# Fitting a nanobody to TusD

A lone tyrosine on a β-strand is the landmark of this site on TusD, a sulfurtransferase complex subunit from Gammaproteobacteria. Around it lie helices bearing small and aliphatic side chains, along with some polar and charged ones. The structures and binding effects described here are all computed estimates that only experiments could confirm.

Target sequence: MNYTLVVYGAPYSTQASHSALRLAEALPAQGHRVTTVFFYHDGVHNGSSLMQPPQDEPHLLARWRALHADQQCELLVCVAAAVKRGIHDASEATRHGHEAHALEAPFELTGVGQLLVASQHSDRTVTFAP

Starting nanobody: QVQLQESGGGLVQPGGSLRLSCAASGSIESLHLVGWYRQDPGKGRELVALIVRNGRLIYAGSVKGRFTISRDNAKNTVYLEMSSLKPEDTAVYYCNAHTFYSEDLDEPFWGQGTQVTVSS

Here is the predicted structure of the unmutated complex.
Amino acid sequence: MNYTLVVYGAPYSTQASHSALRLAEALPAQGHRVTTVFFYHDGVHNGSSLMQPPQDEPHLLARWRALHADQQCELLVCVAAAVKRGIHDASEATRHGHEAHALEAPFELTGVGQLLVASQHSDRTVTFAP
Amino acid sequence: QVQLQESGGGLVQPGGSLRLSCAASGSIESLHLVGWYRQDPGKGRELVALIVRNGRLIYAGSVKGRFTISRDNAKNTVYLEMSSLKPEDTAVYYCNAHTFYSEDLDEPFWGQGTQVTVSS
Repeated sequence: MNYTLVVYGAPYSTQASHSALRLAEALPAQGHRVTTVFFYHDGVHNGSSLMQPPQDEPHLLARWRALHADQQCELLVCVAAAVKRGIHDASEATRHGHEAHALEAPFELTGVGQLLVASQHSDRTVTFAP
Repeated sequence: QVQLQESGGGLVQPGGSLRLSCAASGSIESLHLVGWYRQDPGKGRELVALIVRNGRLIYAGSVKGRFTISRDNAKNTVYLEMSSLKPEDTAVYYCNAHTFYSEDLDEPFWGQGTQVTVSS
């Protein structure tokens, strides 16, 4: 089956990101695939390339990047929720007059309507709240 | 703010064709999703077809191969070409749009609707 995952909870503040990663990493052994991870609300903080946990903690950013590389899934971040919370890519930073940005490939900013599109092409949609 | 106006509905015999139009007050190129839903009496609205900002087209399984969605950016209009119409296609057809910078998936823009009736 193809899965869309929706992550509402912030990394390192709730279990939402960790639980979503655990499911996504386990799905291939069950013959399933994550096609899209959509980061919404506080979950948009997962898209910050500036995250740097201590060495004895999981590197969630690295696990998301590995997930993208291994399963070729899209890592989509709600643009409205992200820019509201200070998470910009280069284009949005320029549009708002910011000299810095945190969101980099393979994460992509997109409209919230892309969640509807992803769900239409998935067999299941699973939400991870705070 | 986006305003949407549908036209082209009417009465048609089974097997017939219709073309629905949706004129937008703003540029349809700036919208994230634009398309069509339909509603039977006493039921919720169901997806018919969508155009994504990147050009991708989405169809409900019940209309695939019979309906074609397209847009004309110069006329700021989205079309639904309906062919091989069946009585079960009878519904009010609504134009629908989502903006790129909205945080709320549940607050799209809707047109007023246009009636399509397929009856002998």

Residues are numbered sequentially along each chain, without an antibody numbering scheme. Every substitution is made in the nanobody, and each variant is built from the running best and compared with it. The starting design cannot be placed on TusD with confidence.

## The CDR3 loop

Q: What does E103D do in CDR3?

A: Predicted binding is about the same, and the starting design remains the running best. This variant does have a definable pose. Asp103 rests against the target's Ala80 and Ala81, hydrogen-bonds to the Ala81 backbone and forms a salt bridge with Lys84, while its own backbone hydrogen-bonds to the target's Tyr40. Shortening the side chain preserves the negative charge, which may explain why the substitution is tolerated.

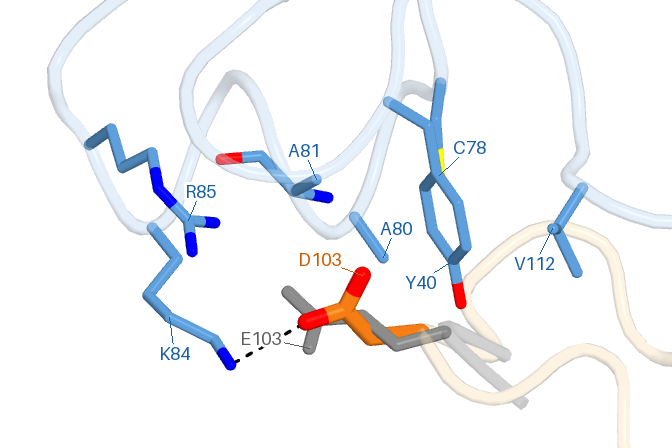
E103D near the target's Tyr40, Ala80, Ala81 and Lys84, with the old side chain gray, the new one orange and target residues blue. The close-ups each come from a single predicted structure, whose polar contacts are dashed; a bond that most other predictions lack is treated as absent in the text.

Q: How does Y101E fare?

A: It is expected to hurt. A broad aromatic ring gives way to a flexible, charged side chain that is costly to bury. Neither version has a reliable pose, so no particular contact can be blamed.

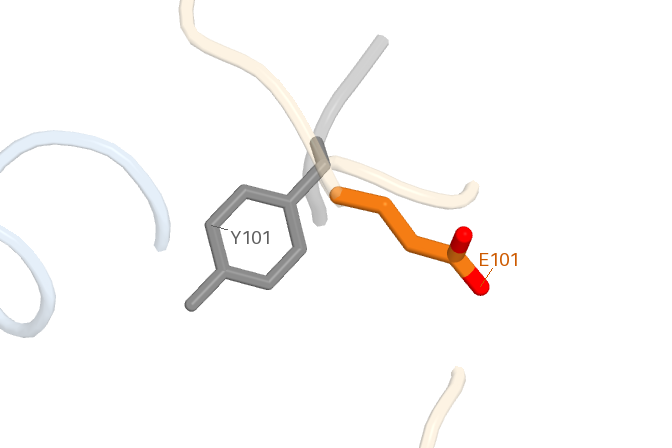
Y101E, with the old binder laid onto the new pose and no target residue close enough to draw.

Q: What about lengthening an acidic side chain with D104E?

A: Predicted binding is weaker. Glutamate keeps the charge and adds a methylene group, so reach or flexibility may matter, but the placement stays too uncertain to tell.

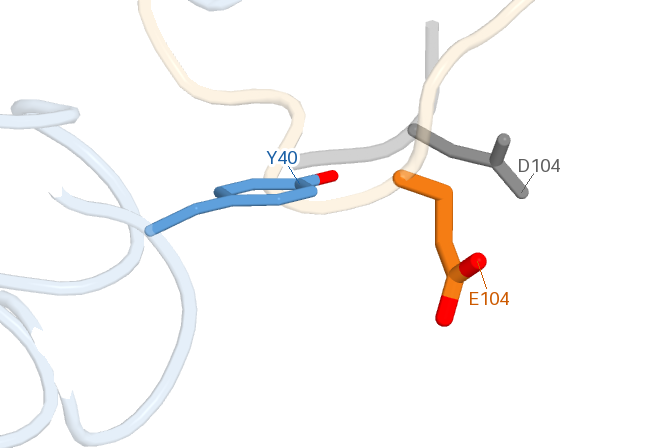
D104E beside the target's Tyr40.

Q: What happens with S102M?

A: This substitution is expected to hurt. Methionine is much longer and less polar than serine and may be hard to accommodate in the loop, although there are no dependable contacts to check.

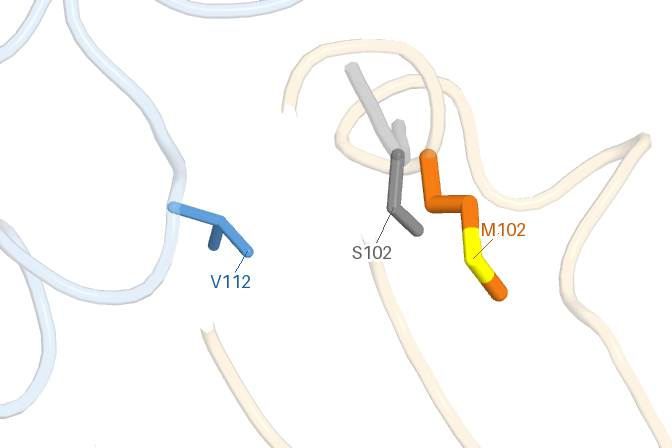
S102M beside the target's Val112.

Q: And if Y101G removes a side chain altogether?

A: The variant has weaker predicted binding. Glycine offers no ring for packing and loosens the backbone. Either could be costly, but the pose remains unresolved.

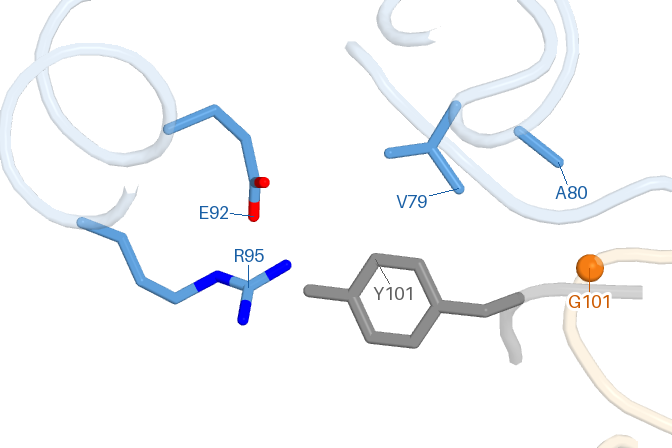
Y101G with the target's Val79, Ala80, Glu92 and Arg95.

Q: How does F100T compare?

A: Predicted binding is weaker. Threonine is small, branched and partly polar, with far less hydrophobic surface than phenylalanine. That is a plausible cause, though no trustworthy pose supports it.

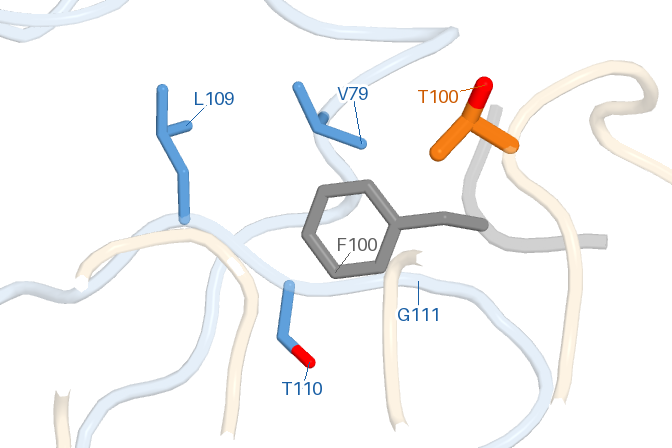
F100T with the target's Val79, Leu109, Thr110 and Gly111.

Q: What comes of Y101F, which removes only a hydroxyl?

A: It is expected to hurt, and the binder still has no settled position. Glutamate, glycine and phenylalanine all fall short of Tyr101, which suggests that the ring and hydroxyl are useful together.

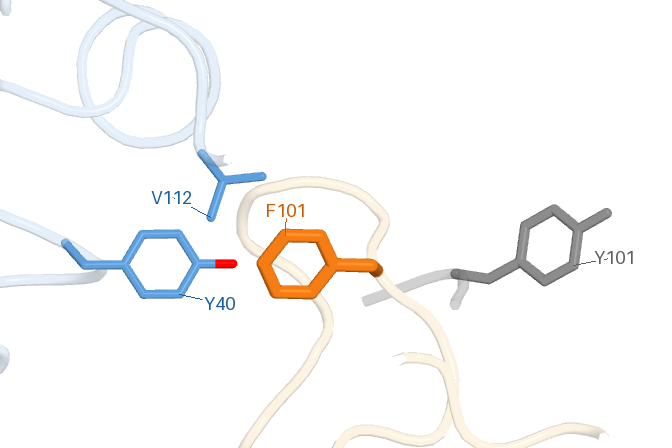
Y101F near the target's Tyr40 and Val112, with the old binder laid onto the new pose.

Q: What is the effect of E103F?

A: Predicted binding is weaker, with no clear pose. Phenylalanine cannot form a salt bridge like the one Asp103 makes with the target's Lys84, so this position seems to prefer an acid. The starting design is still the running best.

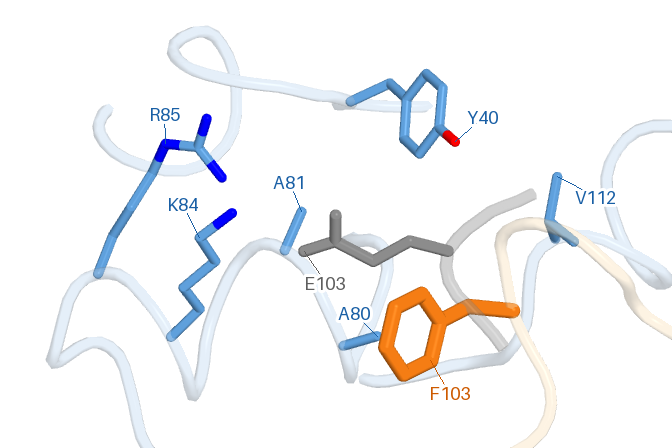
E103F with the target's Tyr40, Ala80, Ala81 and Lys84.

## CDR2 and CDR1

Q: What does L50W do in CDR2?

A: Predicted binding is stronger, and this variant becomes the running best. Where the leucine version could not be placed reliably, Trp50 lies against Leu116, Val117 and Gln120 on a target helix. Its broad indole can cover neighboring aliphatic side chains, which probably helps anchor the nanobody.

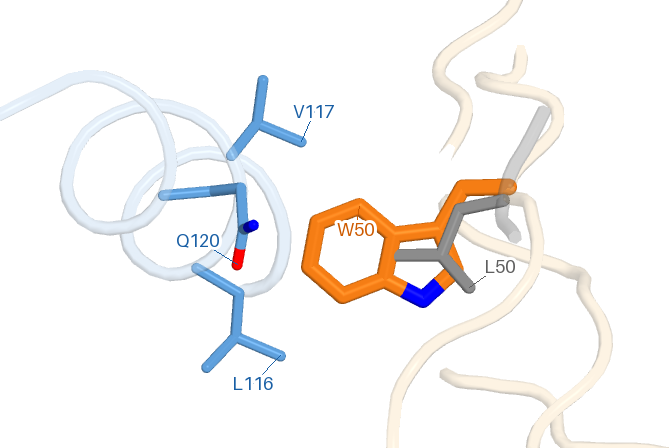
L50W with the target's Leu116, Val117 and Gln120.

Q: With Trp50 in place, how does H32F fare in CDR1?

A: It is expected to help and is carried forward. His32 sits against the target's Gly111, Gly113 and Gln114, with hydrogen bonds to the Gly113 backbone and to Gln114. Phe32 covers the same residues without those bonds, and the binder's Glu103 also loses touch with the target's Ala81.

Glycines leave the backbone exposed, making a surface on which a flat ring can rest. A nonpolar ring may suit it well enough to outweigh the lost hydrogen bonds, especially since histidine must shed water to form them.

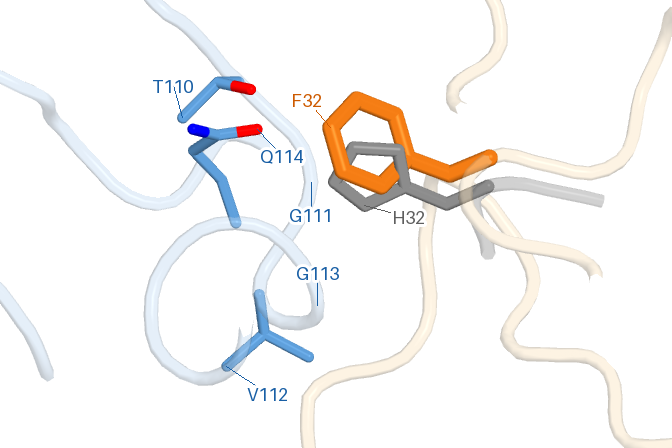
H32F with the target's Gly111, Gly113 and Gln114.

Q: What happens when F32Y adds a hydroxyl to that ring?

A: Predicted binding is far weaker, so Phe32 stays. The phenylalanine fits against the target's Gly111, Gly113 and Gln114, whereas the tyrosine variant cannot be positioned with confidence. The hydroxyl may crowd the surface or be buried without a partner.

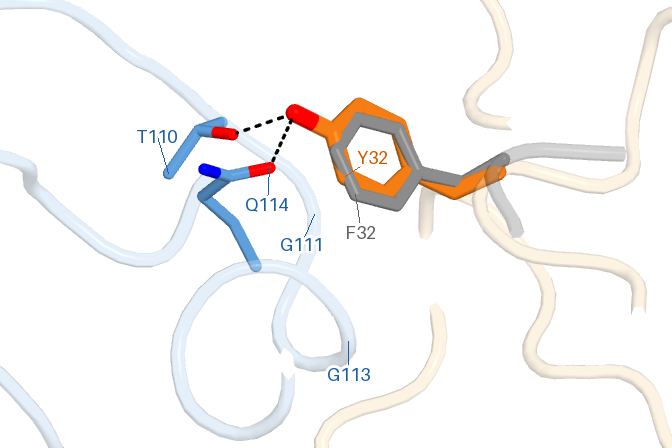
F32Y with the target's Thr110, Gly111, Gly113 and Gln114.

## Across the binding loops

Q: What does D104T do in CDR3?

A: The substitution is expected to help and joins L50W and H32F in the running best. Asp104 and Thr104 both only graze the target's Tyr40 and Val112, so the contacts do not explain the gain. A compact, neutral residue may be more comfortable beside these largely nonpolar neighbors. That would fit the earlier result with the longer, still charged glutamate, though it was tried in the starting design.

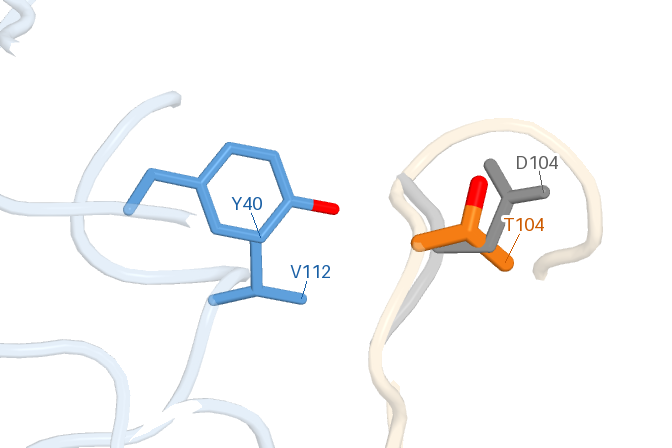
D104T with the target's Tyr40 and Val112.

Q: How does F32Y behave with Thr104 present?

A: Once again, predicted binding is far weaker. The fit of Phe32 against the target's Gly111, Gly113 and Gln114 gives way to an uncertain pose. Seeing this in both backgrounds supports the inference that the site has no good place for the hydroxyl.

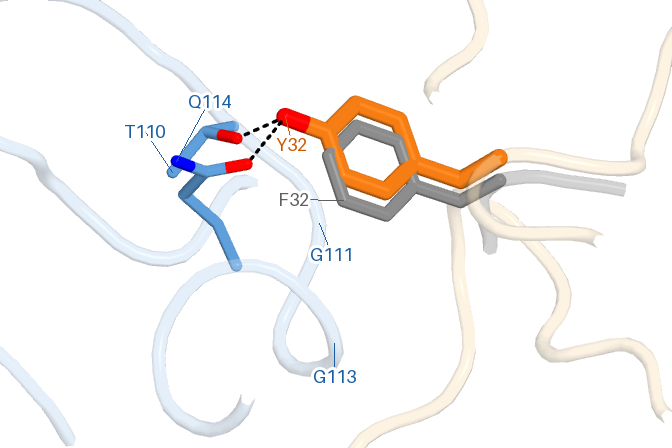
F32Y in the Thr104 background, with the target's Thr110, Gly111, Gly113 and Gln114.

Q: What about R56Y in CDR2?

A: It is expected to hurt and is not kept. Arg56 just brushes the target's Gln114, Val117 and His121, while Tyr56 presses more fully against Val117 and His121. However, the binder's Trp50 loses its contact with the target's Gln120, and the binder's Ile58 loses His121. The new ring seems to gain its place at its neighbors' expense.

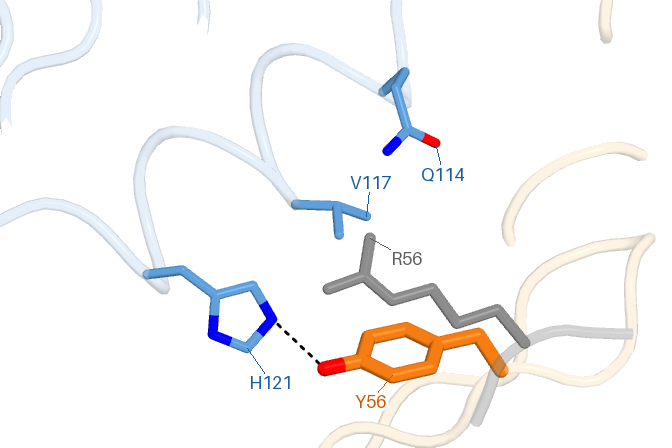
R56Y with the target's Gln114, Val117 and His121.

Q: What follows from S102F in CDR3?

A: Predicted binding is far weaker, and the running best is unchanged. Ser102 makes light contact with the target's Cys78, Ala80 and Val112, while Phe102 only skims Ala80 and the pose shifts. In CDR1, Phe32 comes away from the target's Gly113 and Gln114, and Leu33 from Val117. Together with S102M, this suggests there is little room here, so that added bulk can dislodge other loops.

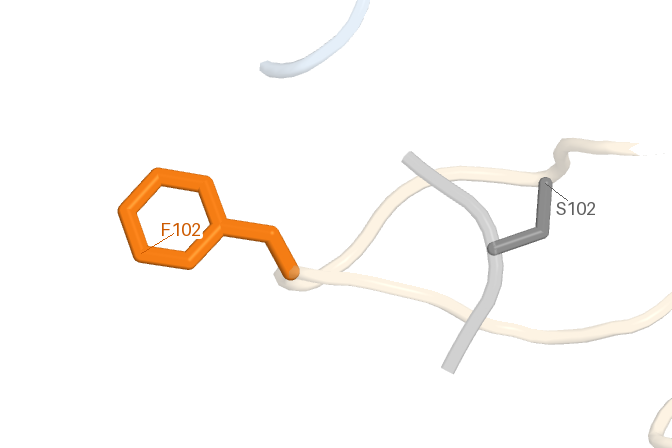
S102F, with the old binder laid onto the new pose and no target residue close enough to draw.

## The whole interface

The best design overall carries H32F, L50W and D104T. Its predicted binding is far stronger than that of the starting design, and its interface is modelled with moderate confidence.

Final nanobody: QVQLQESGGGLVQPGGSLRLSCAASGSIESLFLVGWYRQDPGKGRELVAWIVRNGRLIYAGSVKGRFTISRDNAKNTVYLEMSSLKPEDTAVYYCNAHTFYSETLDEPFWGQGTQVTVSS

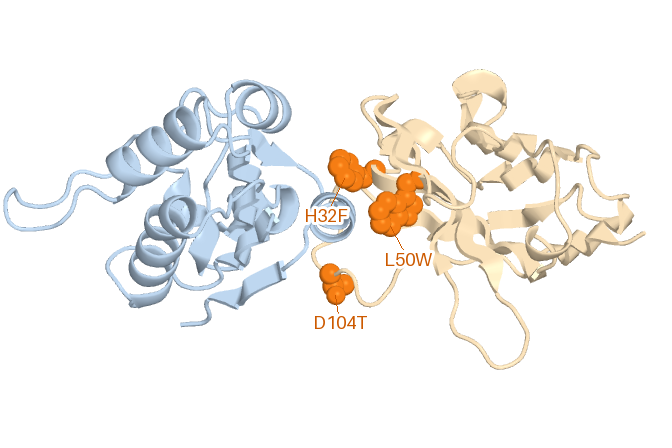
The final complex, with TusD pale blue, the nanobody pale orange and the side chains that differ from the start as orange spheres.

The predictions favor hydrophobic cover for the target's stretch from Gly111 to His121. The binder's Phe32 supplies a nonpolar ring over Gly111, Gly113 and Gln114, and its Trp50 a large aromatic over Leu116, Val117 and Gln120. The binder's Leu33, Ile58, His98 and Leu105 add packing along the same stretch, though none was varied.

In CDR3, the predictions favor keeping Phe100 against the target's Val79, Thr110 and Gly111. They also favor Tyr101, which rests on the target's Val79 and hydrogen-bonds to Glu92 and Arg95, a plausible reason for its resistance to replacement. Binder position 103 does best with an acid: Glu103 pairs with the target's Lys84, while its backbone hydrogen-bonds to Tyr40. Position 102 appears to need a small side chain, and position 104 a compact, neutral one.

The changes to avoid in the binder, according to these predictions, are tyrosine at 32 or 56, bulk at 102, glutamate at 104, and loss of Phe100, Tyr101 or the charge at 103.